Interviewer: The target is an RsaL-like HTH domain-containing protein from Betaproteobacteria: MARKKKLDFSGIADVRKKESINQSEFWTRYGVTQSGGSRYEAGRNIPKPLSILLWLHQSGKVADKDLADALK

The starting antibody Fv, numbered sequentially along each chain, is: VH: QVQLVQSGAEVKKPGASVKVSCKGSGYDFIFFKMHWVRQAPGQRLEWIGEIAPAFDETKYNQKFKGRVTLTVDISASTAYMELSSLRSEDTAVYYCARYAFFIGLLIWGQGTLVTVSS VL: DVVMTQSPLSLPVTPGEPASISCRSSQSLLGGFDYNFLNWYLQKPGQSPQLLIYGASYRYSGVPDRFSGSGSGTDFTLKISRVEAEDVGVYYCMQTLELPLTFGQGTKVEIK

Structure prediction before any mutation:
């Protein structure tokens, strides 16, 4: 069984910036508006369902294509 | 800075195995998939497989079915690729590359030359 | 597997002149968000590949603006508006739509 890390995305802005992805590009792929994403990066609590999705995607369980297709 | 440093060149005989290491630094190792790609002399780049450290899940190019094993040591921030039953056509430079979601293979190791000869 | 085909395979250029490299995929790389799962890499002599363009047209941070990518679906182009000596190497397109990730044959750009 894979070891799971605690769901904590307080540093999500740093992750996005290290990958050189703009804020709108990053967040809209999770179904979040740019303004919503900006508020999360500024410290607004990320809802549990979104935290789970972020973790599954960043850890590799959900691919980029899966997100794109789900939002078609 | 995000960096991937691979183990040194290897010379092997046909039928042997090789294990290449790839140590990541400057990022949280568990959150990102590690991919492996090789390049034989004069050939195009060829994808070998990927490992998702958080789930210890692997996916392999079927071309290498049964001969490749990808593993990680999360505490050492190190990924490993082991290729068994080596043949002369496995002579190549082997790269680890970290997948950056929405971008693709962004950060590459320096490469490890594996030479398979009699 | 998605087959990636580049042309030309060899591209001798004069410094200061434009260069253009074509990449065609055996299936559409267009996904949701009108995103094309297509990247361009440069492998300079003796080095590992480095990312130039992702998503067919997005220039990665730090990549000079003389590099541009275009195309959609199955046909893609990398352009260098004015080739410099440091641009020599082998250029690869790669699709990120499906596993296995697949690369074009490479286009060797060299100064003539």

Designer: All structures and binding outcomes here are computed predictions, not measurements.

Interviewer: VH A54W/VL F37N: good idea or bad idea for binding?

Designer: Bad idea; predicted binding drops. In the starting design, our template, VH Ala54 sits against target Trp55 and Ser59, and VL Phe37 against target Asp64 and Lys65. The variant has no reliable pose, so crowding by tryptophan and loss of the phenyl surface are only possible causes.

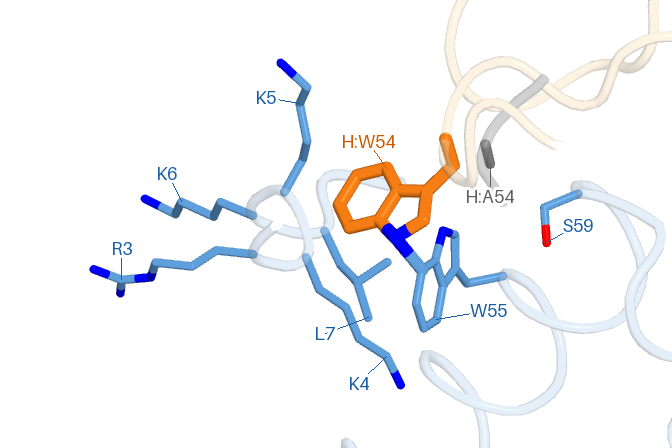
VH A54W near target Trp55 and Ser59, with the old side chain gray, the new one orange and target residues blue. Each close-up shows one of several predicted models, with close polar atoms joined by dashes; only those that persist from model to model count as bonds in the text.

Interviewer: With VH F31L/K33Q, is binding tightened or loosened?

Designer: Loosened, by the look of the prediction. VH Phe31 rests on target Trp55, and VH Lys33 on target Gly60. The pair removes an aromatic ring and a positive charge, but the variant cannot be placed well enough to say which matters.

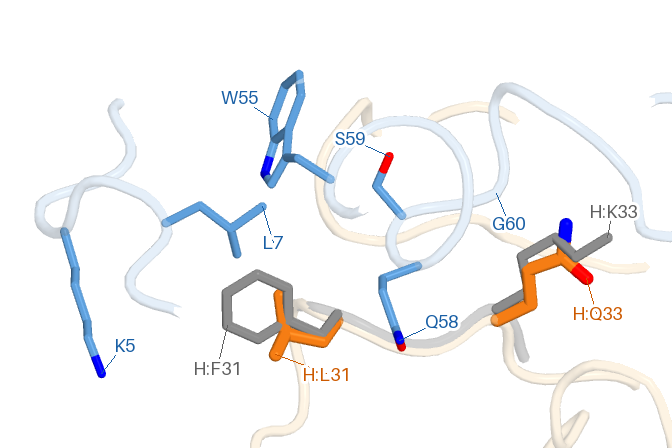
VH F31L/K33Q near target Trp55, Gln58 and Gly60.

Interviewer: Does VH F101P/VL F33L impair binding?

Designer: No, it greatly improves predicted binding, and this becomes the template. VH Pro101 keeps the phenylalanine's contacts with target His57 and Gln58, gives up Val15 and Phe26, and adds a backbone hydrogen bond to Arg29. VL Leu33 stays on target Ala68 and Leu71 but leaves Thr28 and Arg29, while the VL Gly32 backbone gains a hydrogen bond to target Asp69. Smaller side chains and a stiffer CDR-H3 may seat the loops better, though neither substitution is tested alone.

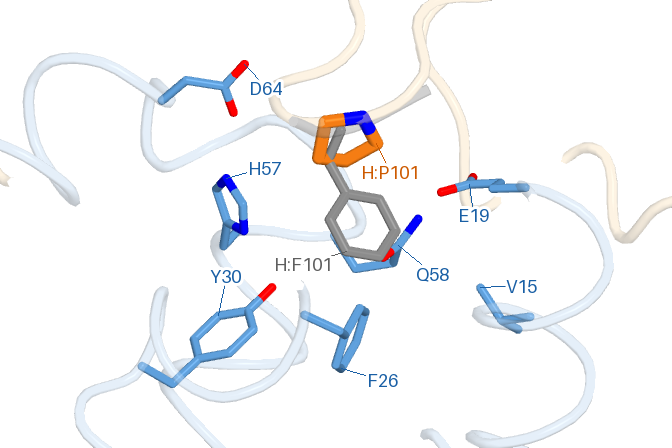
VH F101P near target Val15, Phe26, His57 and Gln58.

Interviewer: Is binding diminished in the VH F55Y/VL L33D variant?

Designer: Yes, it is predicted to be diminished. VH Tyr55 gains a hydrogen bond to target Ser59 but loses the phenylalanine's contacts with Ala2 and Trp55. VL Asp33 bonds to target Ala68, backbone to backbone, but lets go of Leu71. The new bonds apparently do not repay the lost nonpolar packing.

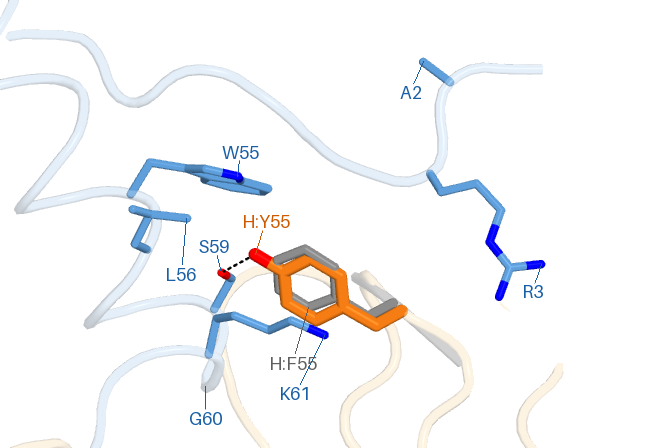
VH F55Y near target Trp55, Ser59 and Lys61.

Interviewer: Up, down, or flat: binding after VH I30W/VL G32H?

Designer: Down, in the prediction. VH Trp30 keeps target Lys5 and also reaches Lys6. VL His32 lies against target Ala68 and Asp69 but lacks glycine's backbone bond to Asp69. CDR-H3 also loses some contacts, including VH Pro101 with target His57, so the added bulk may shift the fit.

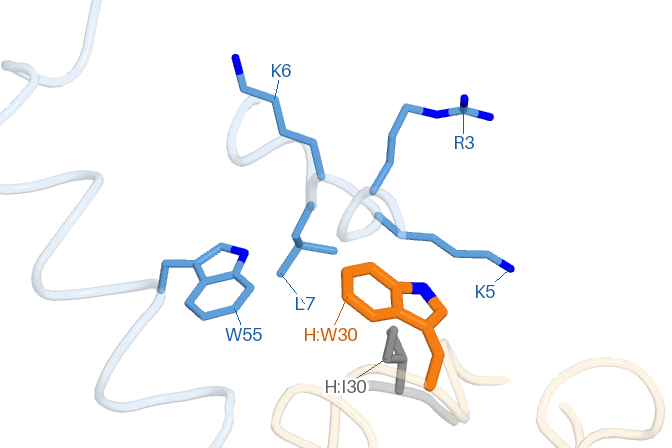
VH I30W near target Lys5 and Lys6.

Interviewer: What does VH D56Q/VL Y60S do to binding?

Designer: Nothing notable; predicted binding holds steady, and the template stays. The salt bridge from VH Asp56 to target Arg3 disappears, as does the contact of VL Tyr60 with target Ser20. VL Ser61 picks up a hydrogen bond to that serine, which may compensate.

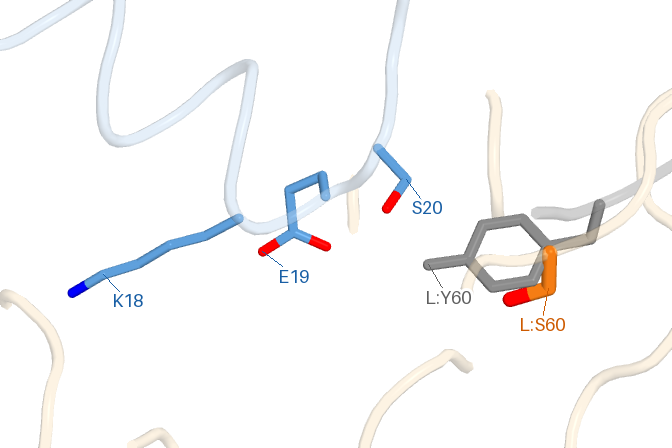
VL Y60S near target Lys18, Glu19 and Ser20.

Interviewer: Is VH D28N/I103A a good idea or a bad one?

Designer: A bad one; computed binding drops. Neutral VH Asn28 loses aspartate's salt bridge to target Lys5 and only grazes Asp8. VH Ala103 hardly reaches target Ile21, where isoleucine supplies hydrophobic packing. Either loss could account for the drop.

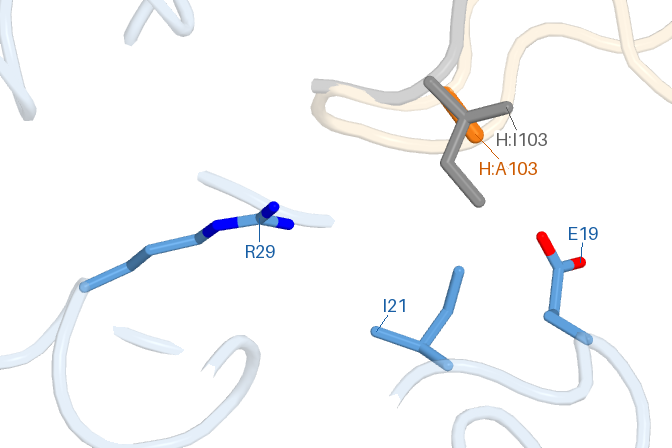
VH I103A near target Glu19, Ile21 and Arg29.

Interviewer: Does VH F32P/VL Y54F tighten binding or loosen it?

Designer: It loosens it, going by the model. VH Phe32 lies against target Glu19, whereas proline merely brushes Gln58. In the framework, VL Phe54 lacks tyrosine's hydroxyl, and the hydrogen bond to target Glu25 goes. Poorer engagement of these glutamates is a plausible cause.

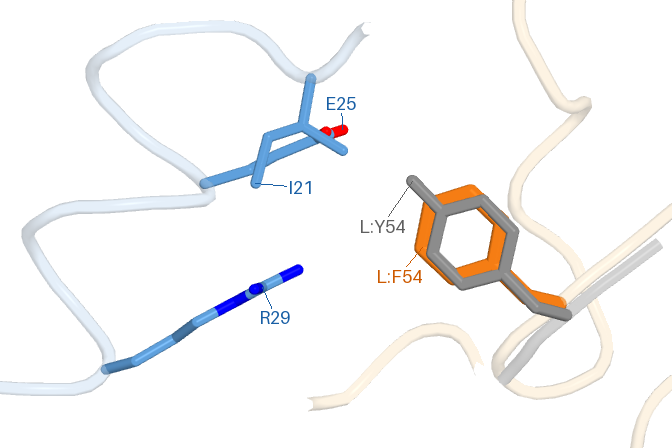
VL Y54F near target Ile21, Glu25 and Arg29.

Interviewer: Does VH Y99K/VL G32I impair binding?

Designer: Yes, predicted binding is severely impaired. In the template, VH Tyr99 hydrogen-bonds to target Asp64, and the VL Gly32 backbone to target Asp69. No dependable pose emerges for the variant. Lysine may be a poor stand-in for the ring despite its complementary charge, or branched isoleucine may distort CDR-L1.

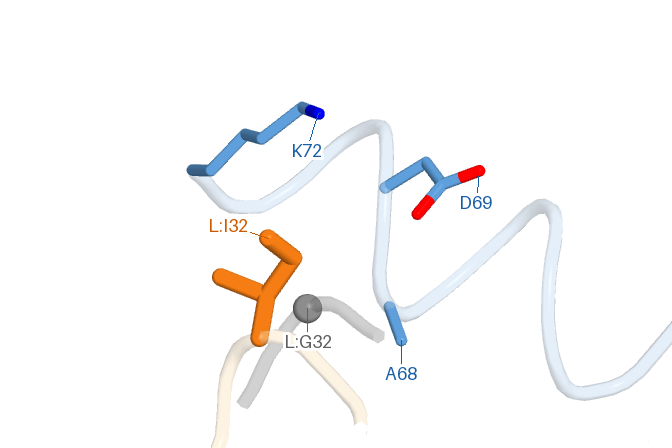
VL G32I near target Ala68, Asp69 and Lys72.

Interviewer: Is binding diminished with VH F31D/A54D?

Designer: Yes, greatly diminished in the prediction. VH Phe31 nestles among target Lys5, Leu7 and Trp55, with a backbone bond to Gln58, while VH Ala54 bonds to the backbone of target Arg3. The new contacts are uncertain, but burying carboxylates near that partly hydrophobic patch would probably be costly.

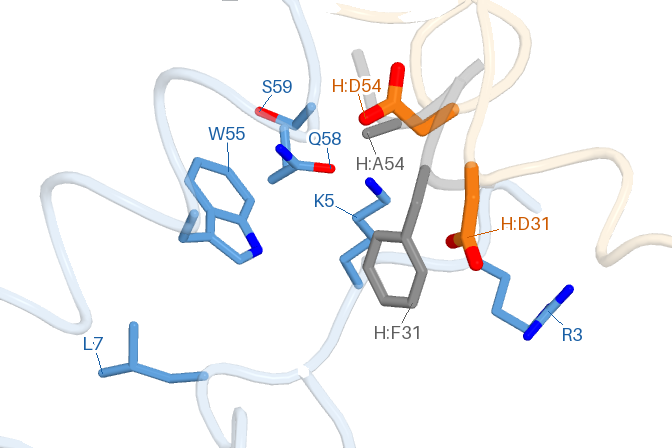
VH F31D/A54D near target Arg3, Lys5, Leu7 and Trp55.

Interviewer: After VH F31M/F102H, is binding up, down, or flat?

Designer: Flat, as modelled, so the template stays. VH Met31 leaves target Lys5 and Leu7 but keeps Trp55 and the backbone bond to Gln58. VH His102 retains phenylalanine's contacts with target Arg29 and His57 and its backbone bond to Asp64, and adds a hydrogen bond to Tyr30. A flexible nonpolar chain and another flat ring seem adequate together.

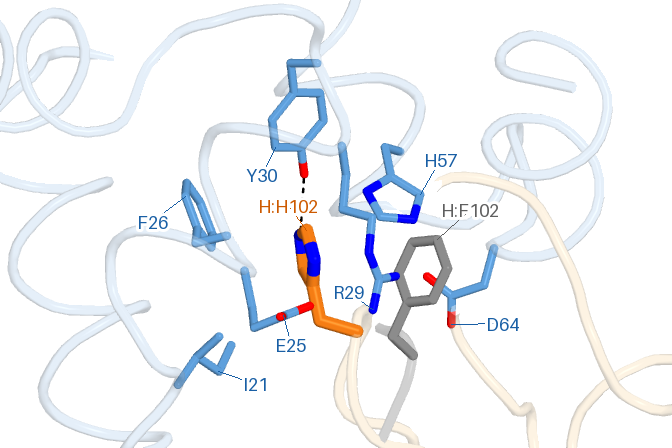
VH F102H near target Arg29, Tyr30, His57 and Asp64.

Interviewer: What does VH F32Y/L106N do to binding?

Designer: It strengthens predicted binding, and both substitutions join the template. VH Tyr32 keeps the ring against target Glu19 and adds a hydrogen bond to it. VH Asn106 bonds to the same glutamate, where leucine has no stable target contact. Supplying donors to that carboxylate probably helps, though the credit cannot be divided.

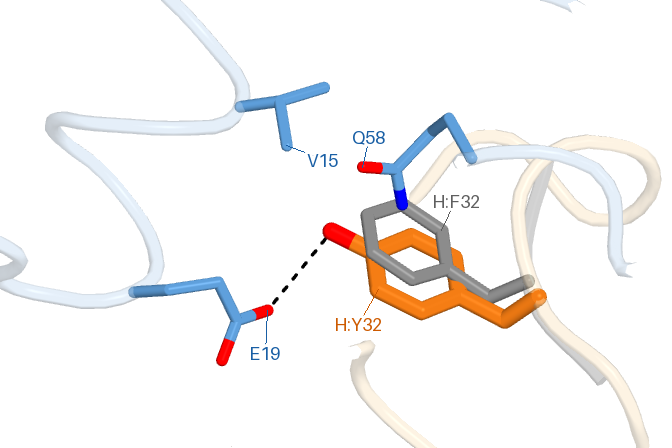
VH F32Y near target Val15, Glu19 and Gln58.

Interviewer: VH P53Y/F102N: good idea or bad?

Designer: Bad; predicted binding drops sharply. Neither proline nor tyrosine at VH 53 touches the target consistently. VH Asn102 hydrogen-bonds to target Arg29 and keeps the backbone bond to Asp64, but loses the ring's packing against His57, Asp64 and Ala68. That loss may be responsible, although replacing proline could also reshape CDR-H2.

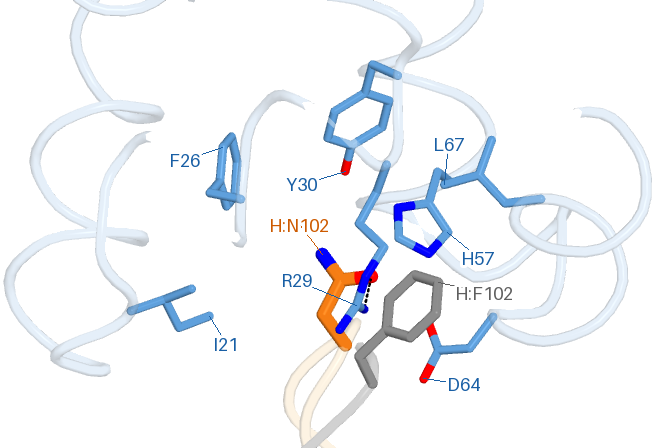
VH F102N near target Arg29, His57 and Asp64.

Interviewer: With VH F102Q/VL G32T, is binding tightened or loosened?

Designer: Much loosened, by the look of the model, with no trustworthy pose to explain it. The pair removes the VH Phe102 ring from target Arg29 and His57, and replaces the VL glycine whose backbone bonds to target Asp69. Either could unseat the binder.

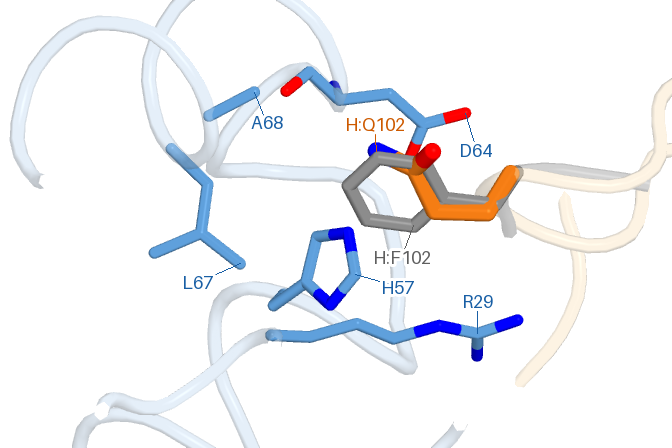
VH F102Q, overlaid on the template's pose, near target Arg29, His57 and Asp64.

Interviewer: Does VH A100S/VL Y58K impair binding?

Designer: No, it improves predicted binding, and the template takes both. VH Ala100 only skims target Glu19, whereas serine hydrogen-bonds to it with little added bulk. VL Tyr58 has no lasting target contact, while lysine reaches target Glu25. A hydroxyl and a positive charge both plausibly suit these acidic residues.

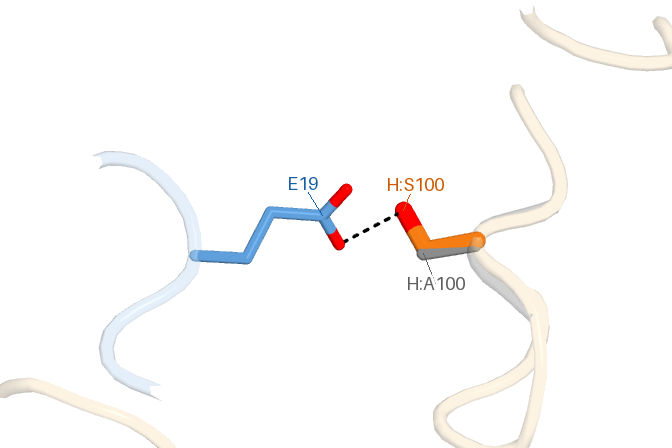
VH A100S near target Glu19.

Interviewer: Is binding diminished in the VH E57D/VL G32W variant?

Designer: Yes, computed binding is greatly diminished. VH Asp57 preserves glutamate's salt bridge to target Lys61. VL Trp32 spreads over target Ala68, Leu71 and Lys72, but the backbone bond to Asp69 goes, and VL Leu33 loses target Ala68. That casts suspicion on tryptophan without isolating it.

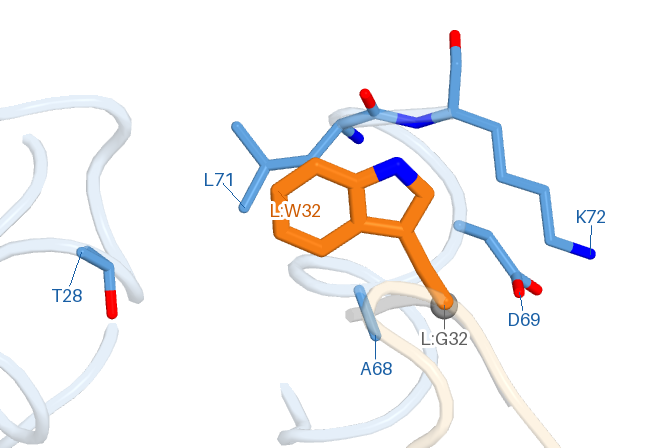
VL G32W near target Ala68, Asp69, Leu71 and Lys72.

Interviewer: Up, down, or flat: binding after VH F55V/Y99F?

Designer: Down, as predicted. VH Val55 keeps target Lys61 but trades Leu56 and Ser59 for Trp55, which loses contact with VH Ile30, Phe31 and Ala54. VH Phe99, lacking the hydroxyl, loses the hydrogen bond to target Asp64 and scarcely meets it. Both changes may contribute.

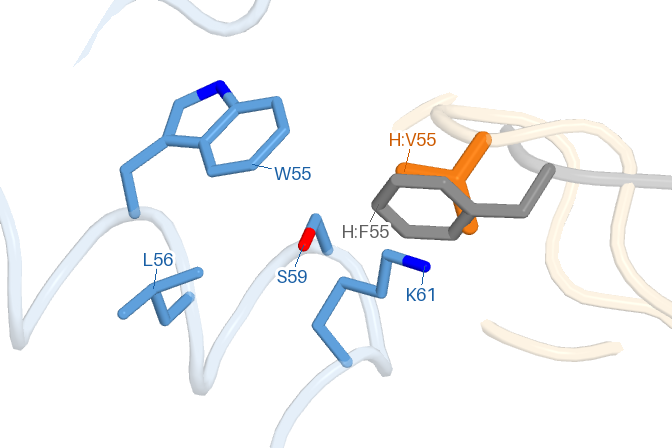
VH F55V near target Trp55, Leu56, Ser59 and Lys61.

Interviewer: Which design ranks best overall?

Designer: The one carrying VH F32Y/A100S/F101P/L106N and VL F33L/Y58K. Its interface is modelled with confidence, and it is predicted to bind far better than the start: VH: QVQLVQSGAEVKKPGASVKVSCKGSGYDFIFYKMHWVRQAPGQRLEWIGEIAPAFDETKYNQKFKGRVTLTVDISASTAYMELSSLRSEDTAVYYCARYSPFIGLNIWGQGTLVTVSS VL: DVVMTQSPLSLPVTPGEPASISCRSSQSLLGGLDYNFLNWYLQKPGQSPQLLIYGASKRYSGVPDRFSGSGSGTDFTLKISRVEAEDVGVYYCMQTLELPLTFGQGTKVEIK

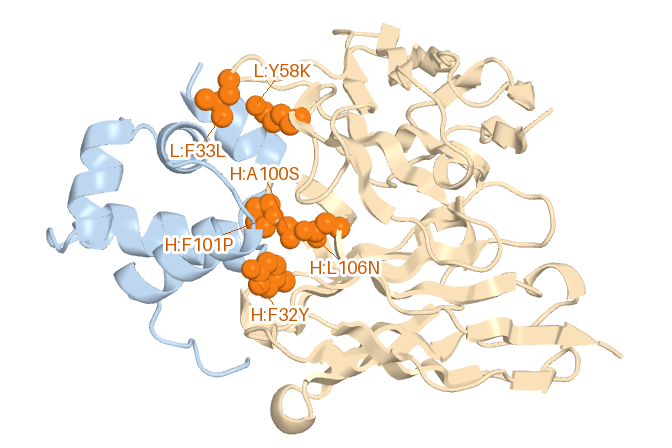
The final complex, with the target pale blue, the binder pale orange and side chains that differ from the start as orange spheres.

Interviewer: What does this target want from a binder?

Designer: The substitutions all come in pairs, so preferences at single positions are inferences. The predictions favor hydrogen-bond donors facing the target's acids: VH Tyr32 and Ser100 at Glu19, VH Tyr99 at Asp64, and VL Tyr54 at Glu25, with VL Lys58 alongside. VH Asn106 may help, though its bond is not evident in the final complex. Acidic VH Asp28 and Glu57 complement target Lys5 and Lys61.

For packing, they favor a ring at VH 102 against target Arg29 and His57, phenylalanine or perhaps methionine at VH 31 against target Trp55, VH Phe55 by target Leu56, and VH Ile103 on target Ile21. Smaller residues suit other sites: VH Pro101 by target His57 and Gln58, and VL Leu33 on target Ala68 and Leu71.

They also favor keeping VL Gly32, whose backbone bonds to target Asp69, since every variant replacing it fares worse. They disfavor aspartate at nonpolar contacts, amides in place of the VH 102 ring, and stripping the hydroxyl from tyrosines that face the target's carboxylates.